# Nanobody design against a DUF1579 family protein

The target was a DUF1579 family protein from a Gemmatimonadales bacterium.

Target sequence: MKPALAAALALGVLAGPAIAQEMPTPGAEQARIGYYEGTWSYEGESKDSPMAPGGKISMTETCRWFEGGFHLVCDSKGATPMGPMSGHSVIGYDPAAQTYTMYGLNSRGEGYYVSGGVTGNVWKWTAETTMDGTPVKFRAIVTEKSPTSYAFRLEMSAGDDEWTVLEEGAAAKK

Starting nanobody, numbered sequentially along the chain: QVQLQESGGGLVQPGGSLRLSCAASGTPKLSFMMGWYRQAPGKERELVASIFGGTTKYYAESVEGRFTISRDNVKNTLYLQMNSLKPEDTAMYYCRDFKKESWGQGTQVTVSS

This is the structural model for those sequences.
């Protein structure tokens, strides 16, 4: 067995010139996620699905700027047809990919990553996965109705470019 | 008009087994989101089992461990394998396509001695 290999890495790592670059500051895209800042009351309804019975959804979500002004940190709590649910998420922007980002988790043990864009007053948040070799896409459409209200629609597509509505609702800022 | 056709119901003794089938009429594949419901006399229709794709499955607590939902994409058929049947499983069983929001006409399952 040959150990030859780890040697190449040890030197490139650490001592980099810590002061060579200007510190980044938040840009227009980070400012744009500020739409979500604050406390929101969401009311919606989901359709029956293979994963859960449909019914009313009521959630309160509070988003605050994380130190530095690049990310919103959000906490949510409410009622779903499957019972109470809590969530935690981080909203940001990736300048290299030129996409908005959201990382989240919930009290049912699920974790998710979605990417997003905004055109005018309409946000589109998308995630893709594969189920049994079939591409599955989810999208959440957030339509800003005012600085303190938005409409929400969650849709899914499974390998056929036809979108099925899974949930609709609206949010108002408290 | 019915687009889904259930079959495989019948009379069976407690502890017995049945396999229900649901086939789509015409040429389209079964939707990615499919399920089985049942309705006993005088009761509301209830979700028994569902499948999202081929591996994501949900079961009502009353049937978990006894019933298995599956699908065969070559035959375009949804299945419900029902084992260890009990009298309380007696009901009309319905296939549902969640995407097309359509139902079958049902197949009767009767569990009695």
């Amino acid at each position: 067995m040959k150990p030859a290999l780890a040697a190449a890495l040890a030197l490139g790592v650490l001592a980099g010139p810590a002061i060579a670059q200007e510190m980044p500051t938040p840009g227009a895209e980070q400012a744009r996620i500020g739409y979500y800042e604050g406390t929101w009351s969401y009311e919606g309804e989901s359709k029956d699905s293979p994963m859960a019975p449909g019914g009313k959804i009521s959630m309160t979500e509070t988003c605050r700027w994380f130190e530095g002004g690049f990310h919103l940190v959000c906490d949510s709590k409410g009622a779903t047809p499957m019972g109470p649910m809590s969530g935690h998420s981080v909203i940001g922007y990736d300048p290299a990919a030129q996409t908005y980002t959201m990382y989240g988790l919930n009290s049912r043990g699920e974790g998710y990553y979605v990417s997003g864009g905004v055109t005018g007053n309409v946000w589109k948040w998308t995630a893709e996965t594969t189920m049994d070799g079939t591409p599955v896409k989810f999208r959440a459409i957030v339509t800003e109705k005012s600085p303190t209200s938005y409409a929400f629609r969650l849709e899914m597509s499974a390998g056929d470019d036809e979108w099925t509505v899974l949930e609709e609702g609206a949010a108002a800022k408290k | 008009q019915v687009q889904l056709q259930e079959s495989g119901g019948g009379l069976v003794q407690p502890g017995g087994s049945l396999r229900l089938s649901c086939a789509a009429s015409g040429t389209p594949k079964l939707s990615f989101m499919m399920g089985w419901y049942r309705q006993a006399p005088g009761k509301e229709r209830e979700l028994v089992a569902s499948i999202f794709g081929g591996t994501t499955k949900y079961y009502a607590e009353s049937v978990e461990g006894r019933f298995t939902i599956s699908r065969d994409n070559v035959k375009n058929t949804l299945y419900l394998q029902m084992n260890s049947l009990k009298p309380e499983d007696t009901a009309m069983y319905y296939c549902r396509d969640f995407k097309k929001e359509s139902w079958g006409q049902g197949t009767q399952v009767t569990v009695s001695s």

All structures and binding effects described here came from computer prediction, not laboratory measurement.

Variant 1. The verdict on Phe32Asn with Met33Tyr was reduced predicted binding. In the starting design's CDR1, Phe32 had rested against target Thr134 and Ala158, and Met33 against target Pro50, Met156 and Thr164. The variant could not be placed reliably on the target. A polar amide and a rigid ring may have suited this largely nonpolar surface poorly. The starting design remained the incumbent.

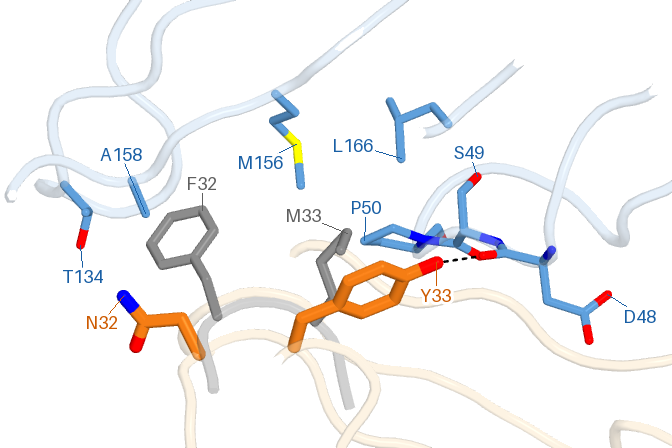
Phe32Asn and Met33Tyr near target Pro50, Thr134, Met156 and Ala158, with old side chains in gray, new ones in orange and target residues in blue. Throughout, dashed lines are the polar contacts of just the one model drawn; the text goes by what most predictions agree on, which may be fewer bonds.

Variant 2. With Gly53Phe and Phe98Tyr swapped in, the binder was predicted to bind about as well as the incumbent. In CDR2, Gly53 had only grazed target Asp132, whereas Phe53 lay against target Thr134, Val136 and Ala158. Binder Phe32 meanwhile traded target Thr134 for Met156. In CDR3, Tyr98 covered target Asp48, Ser49 and Pro50 just as phenylalanine had. The added packing brought no net gain, and neither swap was kept.

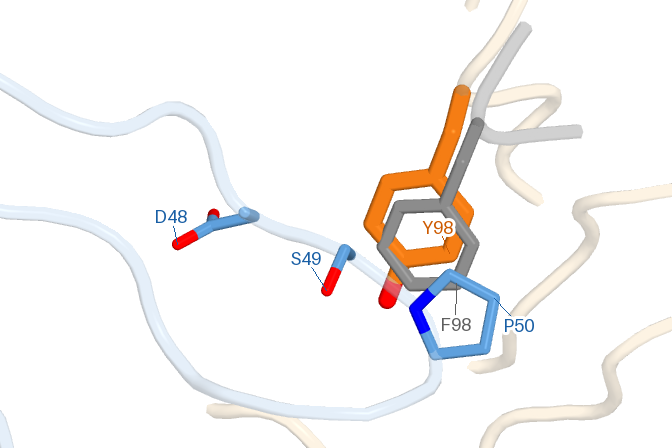
Phe98Tyr beside target Asp48, Ser49 and Pro50.

Variant 3. The Ser50Asn, Ile51Val form was predicted to grip the target less tightly. Binder Ser50, in CDR2, had packed against target Pro50 and hydrogen-bonded to its backbone, while binder Ile51 had hardly reached that proline. No dependable pose emerged. Asparagine may have been unable to reproduce the serine's close fit, though the valine could also have contributed. Both swaps were dropped.

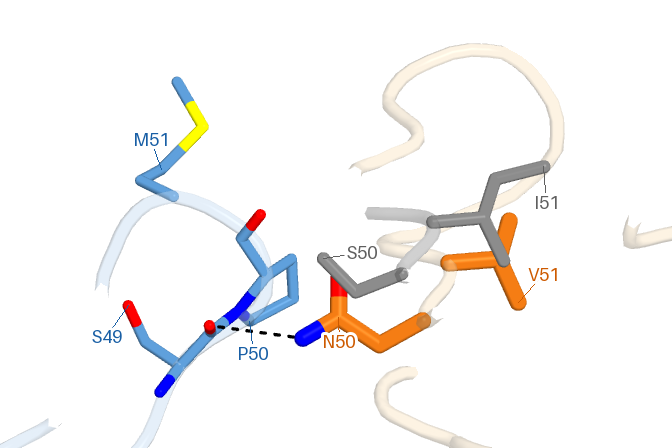
Ser50Asn and Ile51Val beside target Ser49, Pro50 and Met51.

Variant 4. For Gly54Ser with Phe98Pro, the computed verdict was reduced binding. The backbone of binder Gly54 had hydrogen-bonded to target Asp132, and binder Phe98 had covered target Asp48 through Pro50. The variant's placement was uncertain. Glycine allows backbone angles that other residues resist, and proline constrains a loop, so either swap could have distorted the binding surface. The incumbent stood.

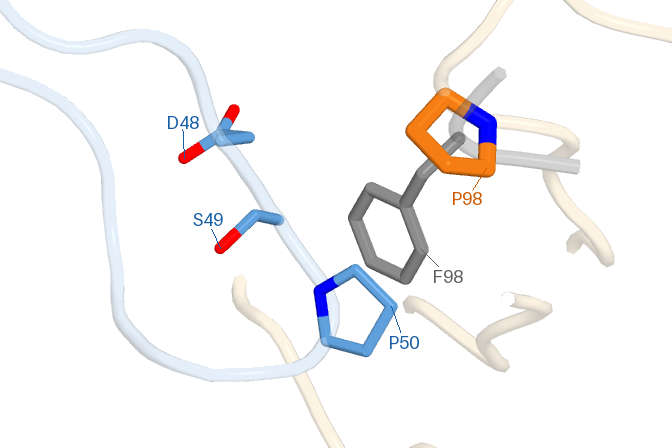
Phe98Pro beside target Asp48, Ser49 and Pro50.

Variant 5. Swapping in Ser50His and Ile51Met gave a weaker binder in the prediction. Again there was no trustworthy pose. A histidine ring needs much more room than the serine that had nestled against target Pro50, so crowding was plausible, but the effect of the methionine could not be separated out. Neither swap was retained.

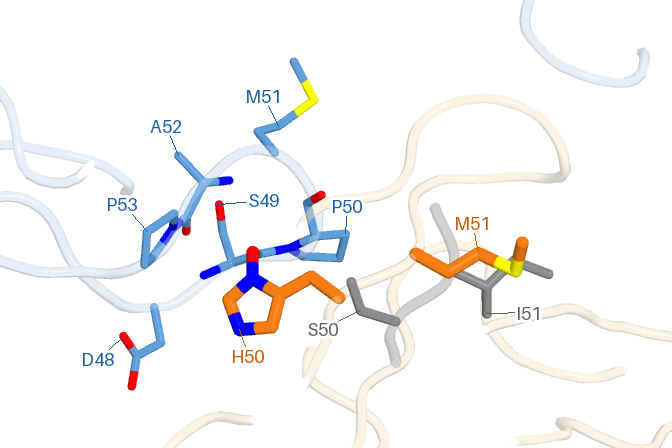
Ser50His and Ile51Met along the target loop from Asp48 to Pro53.

Variant 6. The Tyr58Leu, Phe98Leu form was predicted to grip the target more tightly. In CDR2, Tyr58 had merely brushed target Pro50, but Leu58 packed against target Pro50, Ala52 and Pro53, a nonpolar stretch suited to an aliphatic side chain. Leu98 touched target Asp48 through Pro50 more lightly than phenylalanine had. Binder framework residue Leu47 gained contact with target Asp48, binder Ser50 moved its hydrogen bond to the backbone of target Ser49, and binder Met33 lost target Thr164. The target loop seemed to sit better, although neither swap could be credited alone. This became the incumbent.

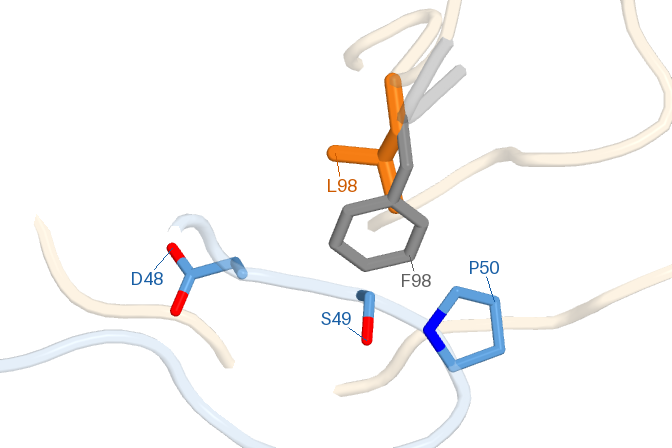
Phe98Leu beside target Asp48, Ser49 and Pro50.

Variant 7. The verdict on Ser50Glu with Lys57Ile was greatly reduced predicted binding. Binder Glu50 still lay against target Pro50 but lacked the serine's hydrogen bond, and binder position 57 stayed at the margin. The pose shifted: binder Phe32 gained target Met131, Val136 and Met156, while binder Met33 lost target Pro50. Target Asp48 lost both its hydrogen bond from binder Tyr37 and its packing with binder Leu47. A longer, acidic side chain near that aspartate may have unseated the loop. The variant was discarded.

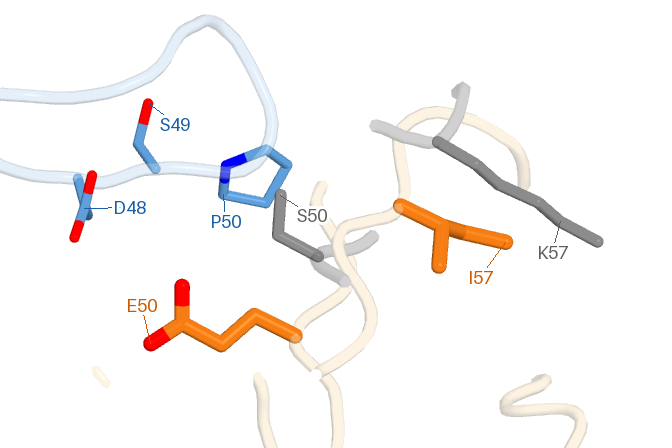
Ser50Glu and Lys57Ile near target Asp48, Ser49 and Pro50.

Variant 8. With Ile51Leu and Phe52Trp swapped in, the binder was expected to be weaker. Binder position 51 stayed peripheral. In CDR2, Phe52 had sat among target Pro50, Met131, Val136, Met156 and Ala158. Trp52 reached target Met51 and Phe138 but gave up Val136 and Ala158, which binder Phe32 picked up, and binder Met33 lost target Pro50. The larger ring apparently fitted this hydrophobic hollow less well. The incumbent was unchanged.

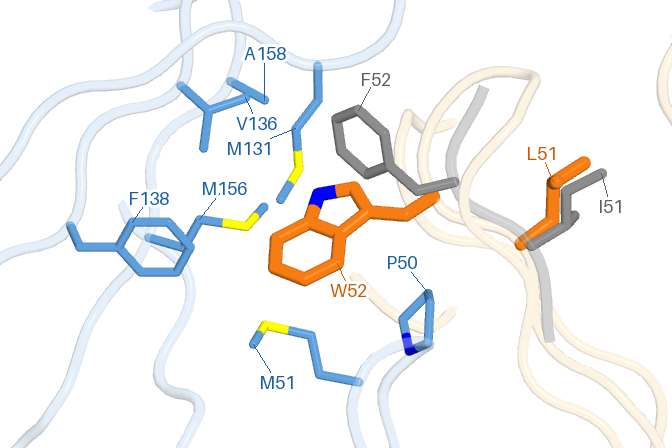
Phe52Trp and Ile51Leu near target Pro50, Met51, Met131, Val136, Phe138 and Met156.

Variant 9. The Ser50Arg, Gly54Asp form was modelled as gripping the target far less tightly. It replaced two small binder residues that had hydrogen-bonded to target Ser49 and Asp132, respectively, and it yielded no reliable pose. Arginine may have been too long for the serine's site, and the new aspartate may have been repelled by target Asp132. Both were rejected.

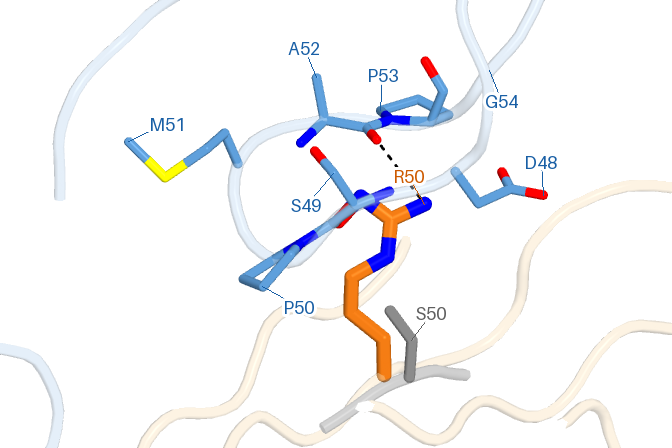
Ser50Arg along the target loop from Asp48 to Gly54.

Variant 10. For Phe52Ile with Gly54Glu, the predicted verdict was sharply reduced binding. The complex could not be modelled with confidence. Isoleucine is hydrophobic but lacks the flat ring that had spanned target Pro50, Met131 and Met156, and glutamate put a negative charge where the binder's backbone had met target Asp132. Either could have been responsible, and the incumbent stayed.

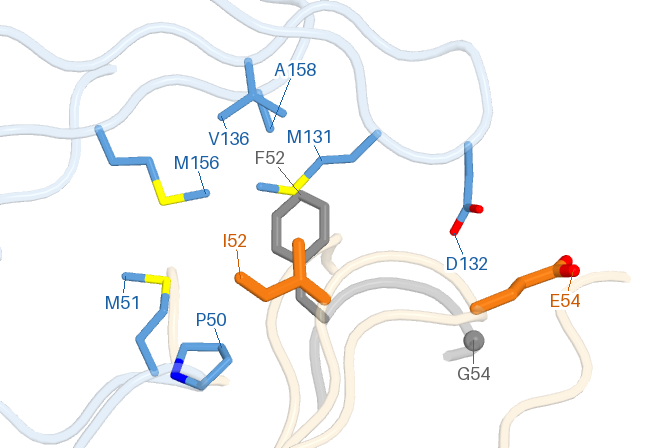
Phe52Ile and Gly54Glu near target Pro50, Met131, Asp132, Val136 and Met156.

Variant 11. Swapping in Phe32Ser and Ser50Ala left a much weaker binder by prediction, with no dependable pose. Binder Phe32 had packed against target Thr134, and serine offered little surface in its place. Alanine at binder position 50 could hardly have caused crowding, but it lacked the hydroxyl for bonding to the backbone of target Ser49. This hinted that small size alone was not enough there. Neither swap was kept.

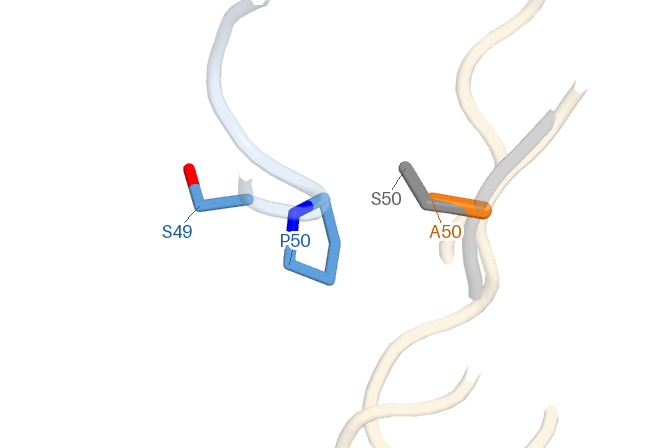
Ser50Ala beside target Ser49 and Pro50, with the variant laid onto the earlier design's pose.

Variant 12. The Phe32Leu, Thr56Phe form was computed to grip the target more tightly. In CDR2, Thr56 had only skimmed target Pro50, Met131 and Asp132, whereas Phe56 packed against target Pro50, Met51 and Met131. Proline rings and methionine side chains are good partners for an aromatic face. Leu32 touched target Thr134 and Ala158 only lightly, and binder Ser50 lost its packing against target Pro50. The new ring was the likelier source of the gain, though it was not tested alone. Both swaps entered the new incumbent.

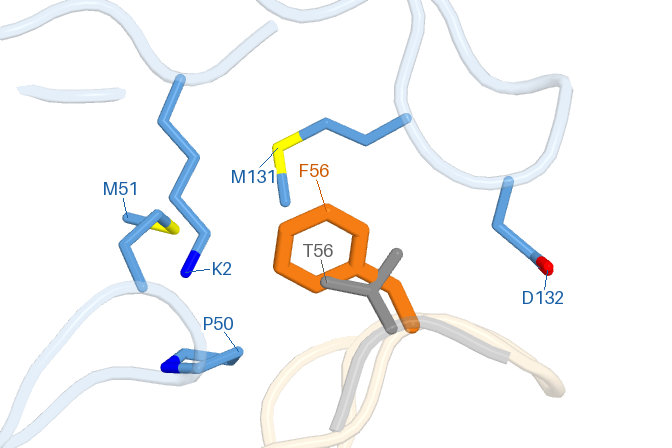
Thr56Phe near target Pro50, Met51, Met131 and Asp132.

Variant 13. The verdict on Thr55Ser with Leu98Ile was reduced predicted binding. In CDR2, Thr55 had hydrogen-bonded to target Asp132 through both backbone and side chain, and Ser55 kept only the side-chain bond. Binder Leu98, which in the incumbent rested on target Ser49, gave way to an isoleucine that scarcely reached target Asp48. Both conservative swaps thus loosened a contact, and neither was adopted.

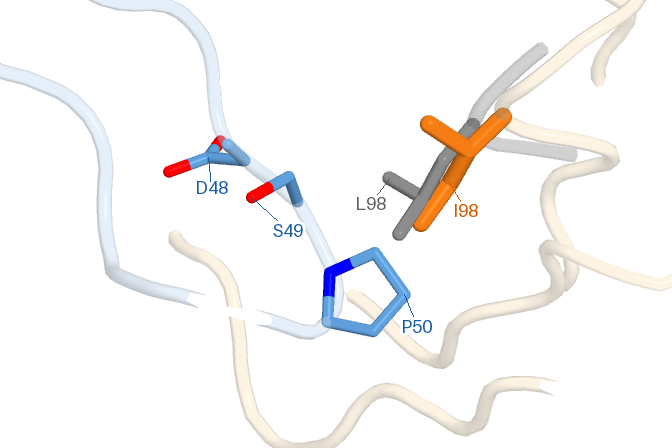
Leu98Ile beside target Asp48, Ser49 and Pro50.

Variant 14. With Phe52Ile and Leu98Phe swapped in, the binder was predicted to be far weaker. Binder Ile52 touched target Pro50 and Met51, losing the ring's hold on target Met131, Thr134, Val136, Met156 and Ala158. Binder Phe98 again covered target Asp48 through Pro50, and CDR1 gained contacts with target Ala158, Gly159 and Thr164. However, the hydrogen bonds from binder Ser50 and Gly54 disappeared, as did the packing of binder Leu47. Since earlier designs had accommodated Phe98, the vacated hollow seemed the main problem. The incumbent held.

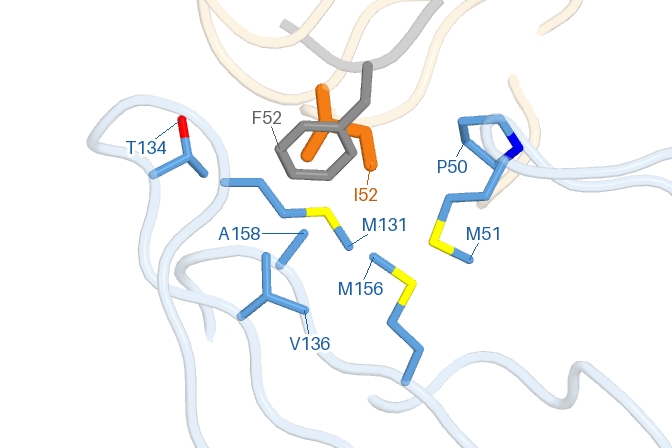
Phe52Ile among target Pro50, Met51, Met131, Thr134, Val136, Met156 and Ala158.

Variant 15. The Phe52Ile, Phe56Thr form was expected to grip the target much less tightly. It removed both binder rings that had lain against target Pro50 and Met131, and no credible pose remained. Designs with Thr56 had docked before, which again cast suspicion on Ile52, though the two losses may have compounded. The swaps were dropped.

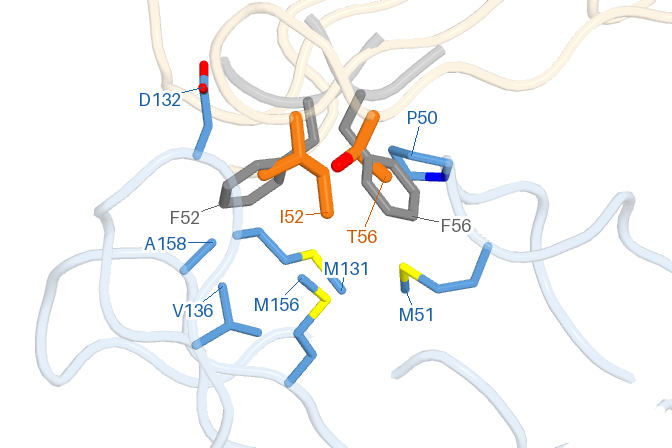
Phe52Ile and Phe56Thr near target Pro50, Met51, Met131, Val136 and Met156.

Variant 16. For Phe52Ile with Gly54Asp, the computed verdict was heavily reduced binding. The binder lost its central ring and gained an acid next to target Asp132, and its placement was unreliable. Each swap had already appeared in poor variants with other partners, so the blame could not be divided. The incumbent was retained.

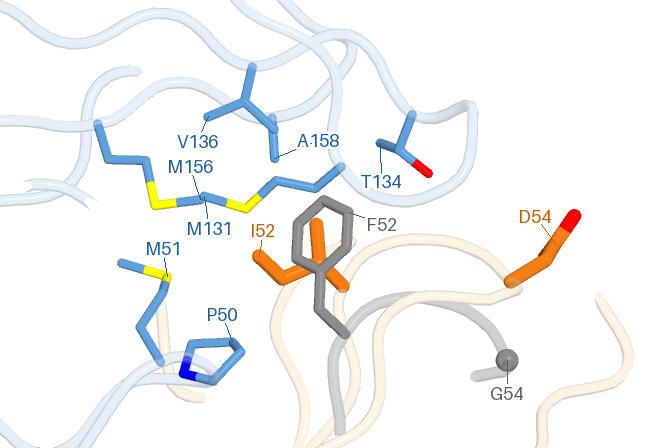
Phe52Ile and Gly54Asp near target Pro50, Met131, Val136, Met156 and Ala158.

Variant 17. Swapping in Pro28Ala and Lys99Gln produced a stronger binder in the prediction. Binder position 28, in CDR1, made no lasting target contact before or after. In CDR3, Lys99 had formed salt bridges with target Asp160 and Glu162, while Gln99 only brushed target Ala158, Asp160 and Thr164. Binder Ser50 regained its packing against target Pro50. These contacts did not readily explain the gain, but the salt bridges appeared dispensable. This became the incumbent.

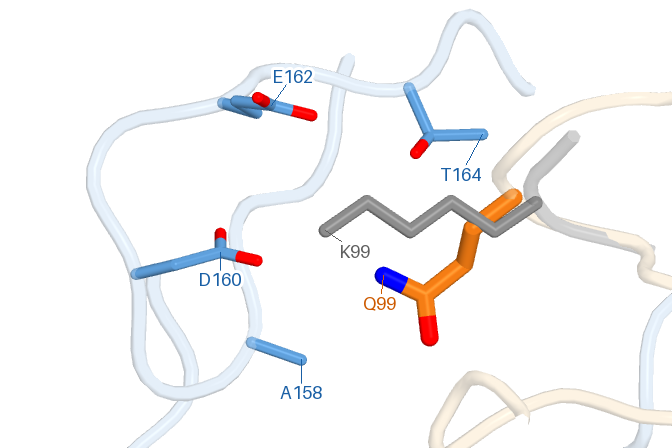
Lys99Gln near target Ala158, Asp160, Glu162 and Thr164.

Variant 17 was the best design overall, carrying Pro28Ala, Phe32Leu, Thr56Phe, Tyr58Leu, Phe98Leu and Lys99Gln. It had a confidently modelled interface and was predicted to bind far better than the starting design.

Final sequence: QVQLQESGGGLVQPGGSLRLSCAASGTAKLSLMMGWYRQAPGKERELVASIFGGTFKLYAESVEGRFTISRDNVKNTLYLQMNSLKPEDTAMYYCRDLQKESWGQGTQVTVSS

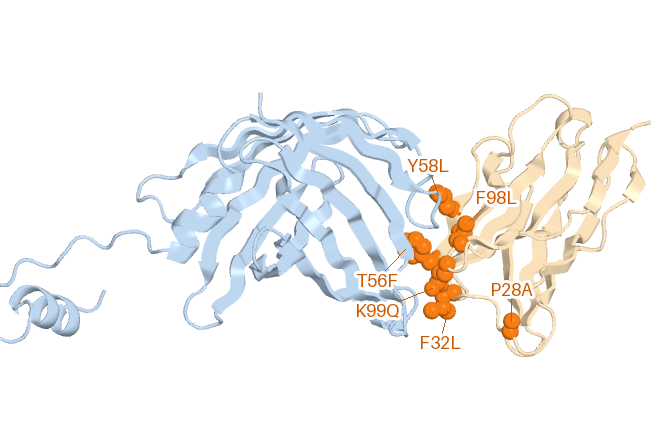
The whole final complex, with the target in pale blue, the binder in pale orange and side chains that differ from the start as orange spheres.

The predictions favored a binder that filled the target's hydrophobic hollow and held the neighboring Asp48 to Pro53 loop. Binder position 52 was best served by phenylalanine, set among target Pro50, Met131, Val136, Met156 and Ala158. The best design extended this nonpolar surface with Phe56 against target Met51 and Met131, Leu58 against target Ala52 and Pro53, Met33 against target Pro50 and Met156, and Leu32 against target Ala158.

Around that core, the predictions favored compact hydrogen-bonding residues: binder Ser50 for the target loop's backbone, and binder Gly54 and Thr55 for target Asp132. Binder Tyr37 and Leu47 held target Asp48, and binder Glu101 paired with target Lys47, although none of these was varied.

The predictions argued against isoleucine or tryptophan at binder position 52, any tested replacement of binder Ser50 or Gly54, small polar residues at binder position 32, and proline or isoleucine at binder position 98. Extra bulk at binder position 53 and salt bridges from binder position 99 showed no clear benefit. Because every swap came in a pair, these preferences remained inferences.